Engineer: The target is bacterial segregation and condensation protein B.

Target sequence: MNIVSQIEALLFVSGRPMAIKRISKIVGASDVETKNAILELSKQLKTNKSGIELLQSNNEVQLVTSPEYTELLKEIVKEELSGELTRPSLEALAIIAYRGPVLKTEIEQIRGINCSLILRNLLLRELIEENTDENTVFPTYSVSSKFLRHLGVSSVREFPEYINLHNSKAIDTMLNELEKSSKPMHGSEELSV

The starting design is a 63-residue minibinder: SEKERDERALEAALRSPDADKQPAKVFFFALDLALEDREALRAVLRRHRDVPVARRVREILFG

Computed backbone of the complex, before any changes:
């Protein structure tokens, strides 16, 4: 059992700060063992000159990119902001606009794919925003206030009311096409699992 | 057809003198058309490029 590797994998899939106590619970280790493993992971990343490092703040830790590569990573962000929305991003935007606020998992249930990169692109374009509160474990997504102001909508209350009155055939069409193109290819599912 | 219906709805909304007072309506008609035929949406927005809300919707959806 390699606690250091378990913590690395957990922080990678989380993609956000995680409390040390929660990490301890998941990996089945004491707080002391977990803290020591976090220190060891940090040492390994530095020794290997990784493009990734640990950021610890307020009893939480997360994987972040090294500040050394900030200029390199800006090139990817600029490229992602250029051009028109991809078909999957447009579909995700439609789901969020008609059904928001929604969980990431709810979007994935409709689309049947992992939407992490799509959501990041929409967030960077400032078309959607991420919302968290004390009552939910995971964030929800809705169209952003900057998007609404750019479009010329003066109040969020006007936007959701219009969505409720407008029956979108676009989402129904996407659901129908997913059902039609959803092939029961057991080999494909087994290979991807 | 759904595409022809969505196209007519967007055209009517953009030709209305109230087009700029109904940005949510215009946006959702545009979004519906984009999901069925993105090039048809581009053509409609180009025909109405003098309508301010059409320009804003183009910027949102096409960059």
């Amino acid at each position: 059992m390699n606690i250091v590797s378990q913590i690395e994998a957990l922080l990678f899939v989380s993609g956000r700060p995680m409390a040390i106590k929660r990490i301890s619970k998941i990996v089945g280790a004491s707080d002391v063992e977990t803290k020591n493993a976090i220190l060891e992971l940090s040492k390994q990343l530095k020794t290997n000159k990784s493009g990734i490092e640990l950021l610890q703040s307020n009893n939480e830790v997360q994987l972040v990119t090294s500040p050394e590569y900030t200029e390199l990573l800006k090139e990817i962000v600029k490229e992602e902001l250029s051009g028109e929305l991809t078909r999957p991003s447009l579909e995700a935007l439609a789901i969020i606009a008609y059904r928001g606020p929604v969980l990431k998992t709810e979007i994935e249930q409709i689309r049947g794919i992992n939407c992490s990169l799509i959501l990041r692109n929409l967030l960077l374009r400032e078309l959607i925003e991420e919302n968290t509160d004390e009552n939910t474990v995971f964030p929800t997504y809705s169209v952003s206030s900057k998007f609404l102001r750019h479009l010329g909508v003066s109040s969020v209350r006007e936007f959701p009311e219009y969505i409720n009155l407008h029956n979108s055939k676009a989402i129904d069409t996407m659901l129908n096409e997913l059902e039609k193109s959803s092939k029961p290819m057991h080999g494909s599912e087994e290979l991807s699992v | 057809s759904e595409k022809e219906r969505d196209e007519r709805a967007l055209e009517a909304a953009l030709r209305s003198p109230d087009a700029d007072k109904q940005p949510a309506k215009v946006f959702f008609f545009a979004l519906d058309l984009a999901l069925e035929d993105r090039e048809a949406l581009r053509a409609v927005l180009r025909r109405h490029r003098d309508v301010p809300v059409a320009r804003r919707v183009r910027e949102i959806l096409f960059g």

Where does it sit?

Analyst: On a site made of helices and loops, where the target's L90, Y98, F147, L151 and F159 offer hydrophobic surface, and E84 and H150 offer polar partners. All structures and changes in binding described here are predictions rather than measurements.

Engineer: What does the binder mutation F28H do?

Analyst: F28, on helix 2, lies against target A97, Y98, F159, Y162 and I163. Histidine is a predicted gain and gives the new running best. It hydrogen-bonds to target Y98 and the P160 backbone, and touches P160 and E161. A compact ring with polar atoms seems to suit this spot.

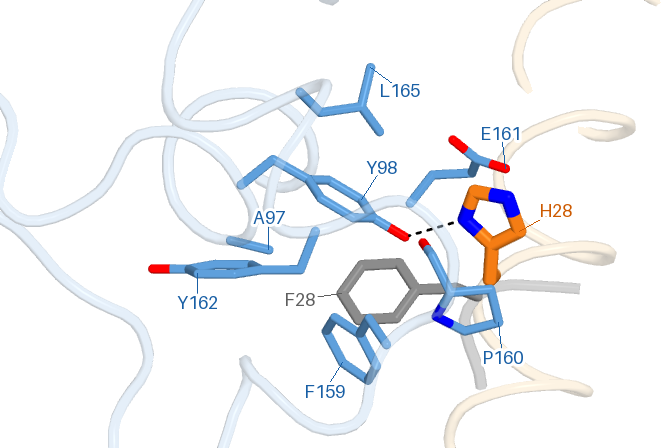
F28H, with the old side chain gray, the new one orange, and target residues including Y98, P160 and Y162 blue. The close-ups each come from a single predicted structure, whose polar contacts are dashed; the text follows the consensus of the predictions, so the two can differ.

Engineer: And F27N/E36P/F62Y?

Analyst: On helix 2, F27 rests on target F147, L151 and F159, while E36 has no lasting contact. F62, on helix 4, touches target E84 and bonds with its backbone. This is a large predicted loss, with no reliable placement. Asparagine may leave the hydrophobic patch uncovered, and proline may distort the helix, but their effects cannot be separated.

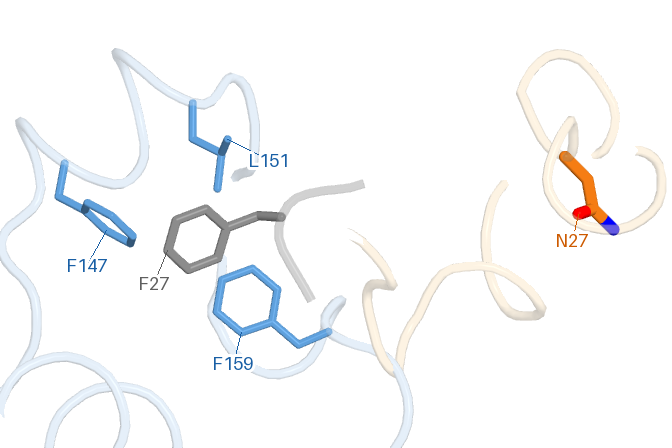
F27N, overlaid on the earlier pose beside target F147, L151 and F159.

Engineer: What about R56H/L61Y?

Analyst: Both are on helix 4. R56 hydrogen-bonds to the backbone of target H150 and L151, and L61 shares a backbone bond with target L85. The variant is far less likely to bind, by the model, and its position is uncertain. Histidine may lack arginine's reach, though the tyrosine could also contribute.

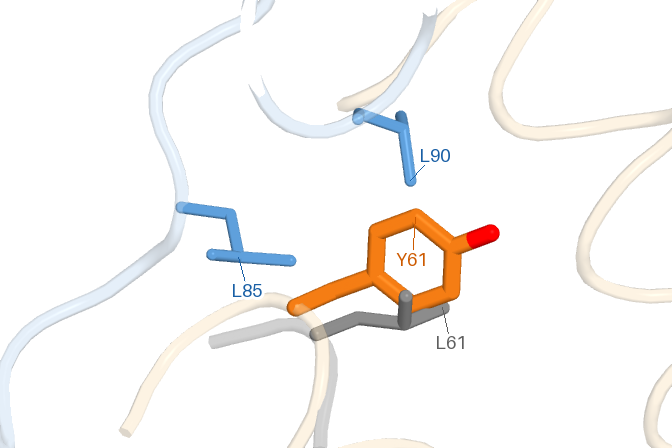
L61Y, overlaid on the earlier pose near target L85 and L90.

Engineer: How does L35W/V57M/G63N fare?

Analyst: L35, on helix 2, contacts target L90, E91 and M174, and its backbone bonds to R87. V57, on helix 4, grazes target L151, and the terminal G63 brushes target S82 to E84. The set is predicted to be very harmful, and no dependable complex emerges. Tryptophan may be too bulky, but this round does not isolate it.

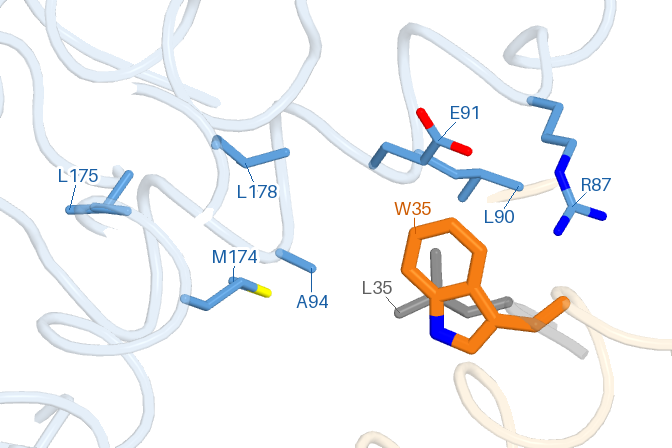
L35W among target R87, L90, E91 and M174.

Engineer: What happens with R38K?

Analyst: R38, on helix 3, forms a salt bridge with target E84 and bonds to the L85 backbone. The swap is predicted to be harmless, leaving the running best unchanged. Lysine keeps both interactions and touches target L90, so either positive side chain appears adequate.

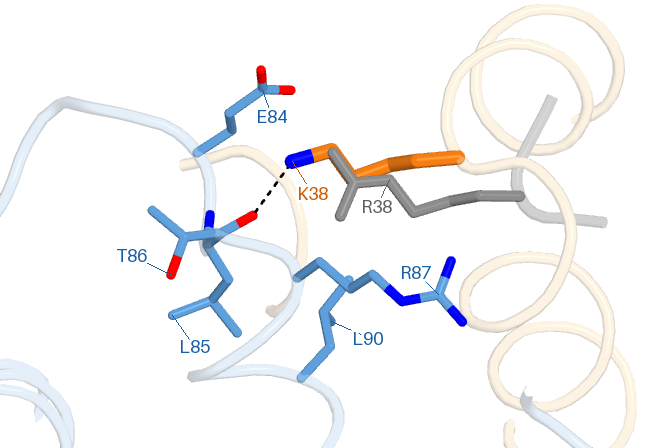
R38K beside target E84, L85 and L90.

Engineer: And A24F/L31M?

Analyst: Along helix 2, A24 meets target E158 and F159, and L31 meets target L90, A94 and Y98. The predicted loss is large, with no trustworthy pose. Phenylalanine might crowd a tight spot, or methionine might fit less well than leucine.

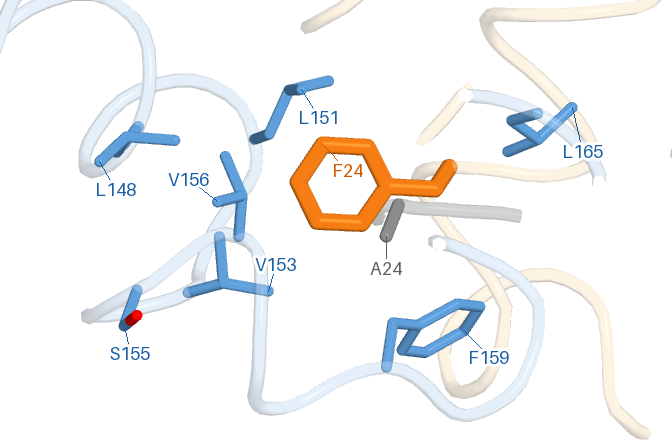
A24F near target L151, V153 and F159.

Engineer: What does S16D/H28Y/L35I do?

Analyst: The binder's loop residue S16 has no regular partner. H28 bonds to target Y98 and P160, and L35 covers target L90, E91 and M174. This design is less likely to bind, by the model. The pose shifts: Y28 trades histidine's bonds for one to the target's S168 backbone, and I35 retains only target E91. The larger ring may displace the binder, though the cause is not isolated.

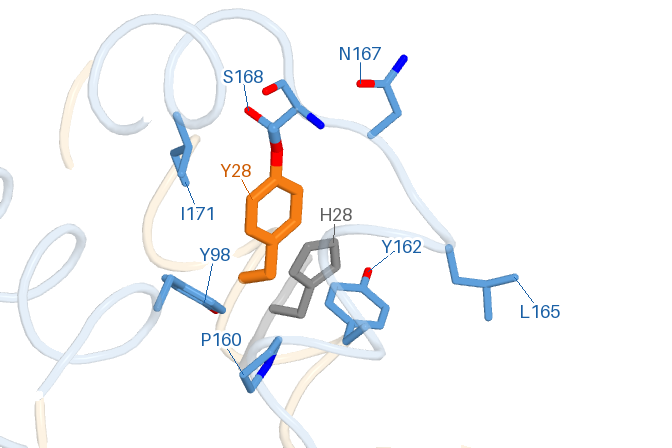
H28Y with target Y98, P160, S168 and I171.

Engineer: What about L61F?

Analyst: L61 has its backbone bond to target L85. Predicted binding is about level, so the mutation is not kept. F61 preserves that bond and reaches target L90, but binder F62 loses its backbone bond to target E84, and binder E39 approaches that same negative residue. These changes may cancel.

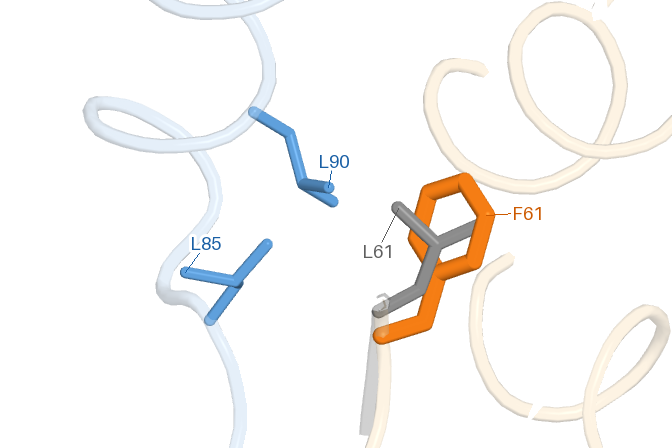
L61F beside target L85 and L90.

Engineer: And L35A?

Analyst: L35 sits against target L90, E91 and M174. Shortening it is predicted to be very harmful. Alanine keeps the backbone bond to target R87 but none of the packing, and binder L31 loses target L90. This single mutation suggests that the position needs hydrophobic bulk.

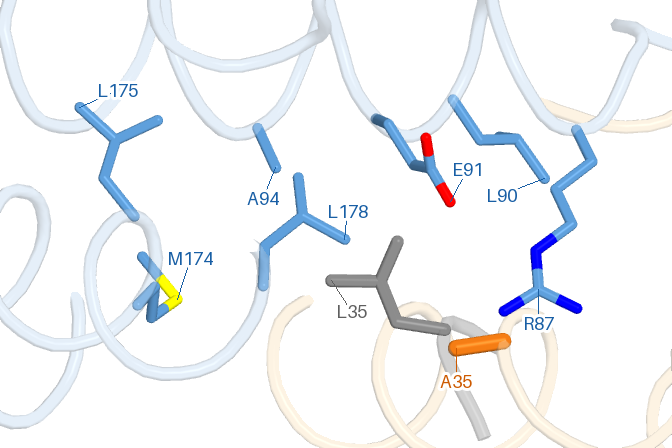
L35A among target R87, L90, E91 and M174.

Engineer: How does E2R/L61F fare?

Analyst: E2, on helix 1, makes no persistent contact, and L61 bonds to target L85. The pair is predicted to be helpful and joins F28H in the running best. R2 reaches target L178, and F61 again touches target L90. Since L61F alone changed little, arginine probably makes the difference, alone or together with the ring.

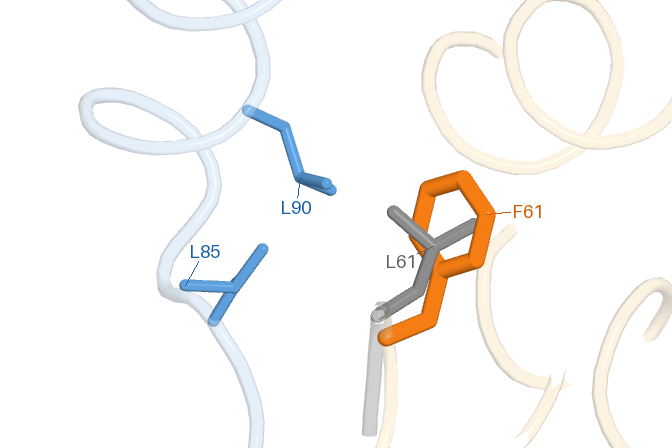
L61F with target L85 and L90.

Engineer: What happens with A24G/L35I/R38K?

Analyst: A24 touches target E158 and F159, L35 now meets target L90, E91 and L178, and R38 engages target E84 and L85. The result is more likely to bind, by the model, and all three mutations carry forward. G24 only skims the target, while I35 and K38 keep their predecessors' contacts. Binder R2, D32 and A34 gain contacts with target S181, L178 and L90, respectively. The binder may settle more snugly, but no single mutation can take the credit.

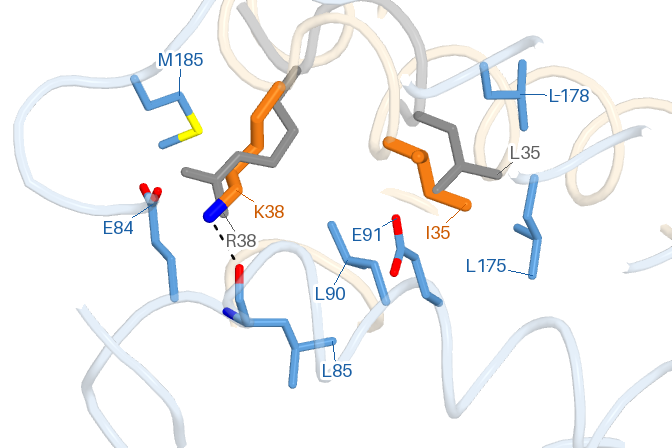
L35I/R38K near target E84, L85, L90, E91 and L178.

Engineer: And E59D?

Analyst: E59, on helix 4, leans on target H150 and hydrogen-bonds to it. The change is predicted to be harmless but is not adopted. The shorter aspartate keeps the contact without the bond, suggesting that the bond contributes little.

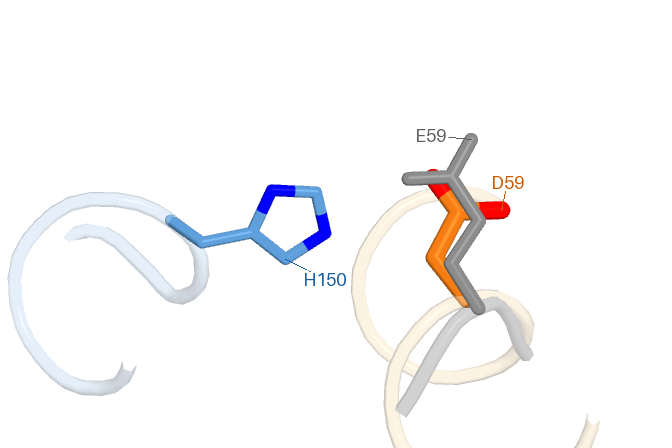
E59D beside target H150.

Engineer: What about D6Y/H48Y/E59D?

Analyst: D6, on helix 1, grazes target L178, H48 on helix 3 has no stable partner, and E59 bonds to target H150. Together the mutations bring a large predicted loss. Y6 rests on target L178 while binder D32 leaves it, Y48 finds no partner, and D59 still touches target H150. E59D was neutral alone, so suspicion falls on the tyrosines, but the contacts do not explain so large a drop.

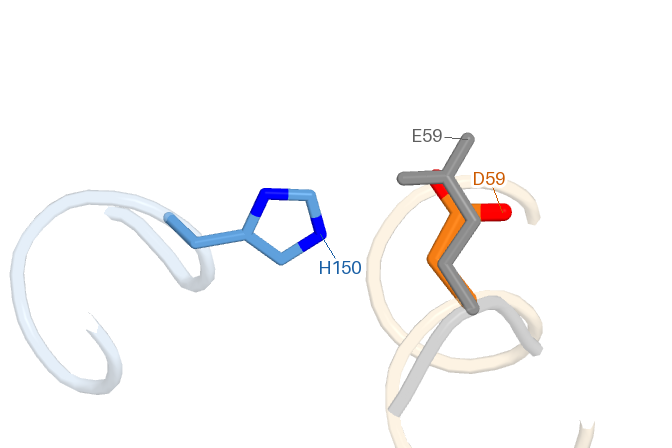
E59D with target H150.

Engineer: What does R56H/V57M do?

Analyst: R56 hydrogen-bonds with target H150 and L151, and V57 lightly touches the latter. The variant is much less likely to bind, by the model, and cannot be placed with confidence. Lost arginine bonds are again plausible, but both mutations appeared in earlier losses and neither appears alone.

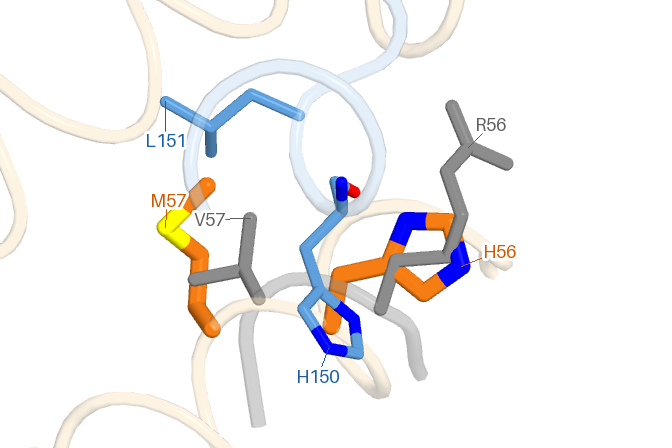
R56H/V57M beside target H150 and L151.

Engineer: And K38R/R42Q?

Analyst: K38 and R42, on helix 3, both form salt bridges with target E84. The pair of mutations is predicted to be very harmful. R38 keeps its bridge and the bond to target L85, whereas Q42 loses contact. Arginine and lysine were comparable at 38 earlier, so losing the charge at 42 is the likelier cause.

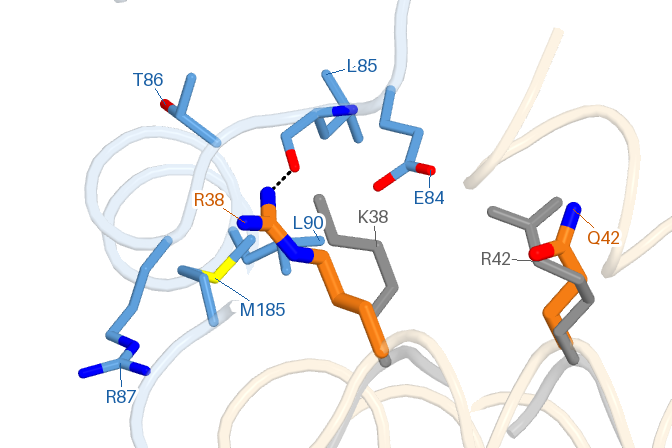
K38R/R42Q near target E84, L85 and M185.

Engineer: Which design is best overall?

Analyst: The one carrying E2R/A24G/F28H/L35I/R38K/L61F, a large predicted gain over the start, with a confidently modelled interface.

Its sequence: SRKERDERALEAALRSPDADKQPGKVFHFALDLAIEDKEALRAVLRRHRDVPVARRVREIFFG

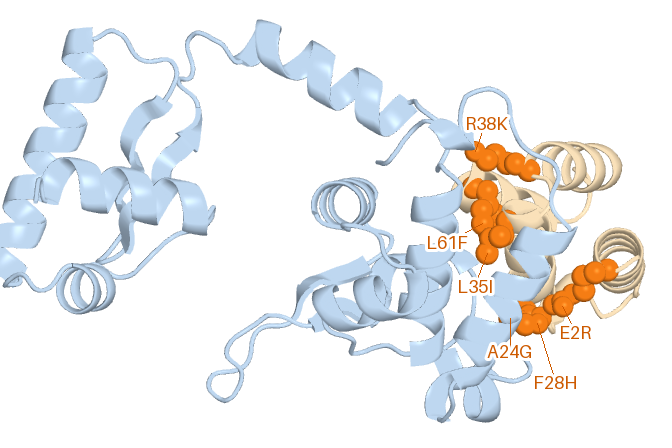
The final complex, with the target pale blue, the binder pale orange and the changed side chains as orange spheres.

Engineer: What does this target want from a binder?

Analyst: The predictions favor leucine or isoleucine at binder position 35, against target L90 and E91, and histidine at 28, bonding to target Y98. They favor positive side chains at 38 and 42 beside target E84, and arginine at 2, which ends up in a salt bridge with target E177. The best design also retains F27 and I60 over target F147 and L151, R56 reaching the target backbone, and a small residue at 24, though these rest on less direct evidence.

Binder position 59 tolerates either acidic residue, and 61 accepts leucine or phenylalanine. The predictions argue against alanine at 35 and, from combined mutations only, against large rings at 24 or 35, a polar residue at 27, or giving up arginine at 42 or 56.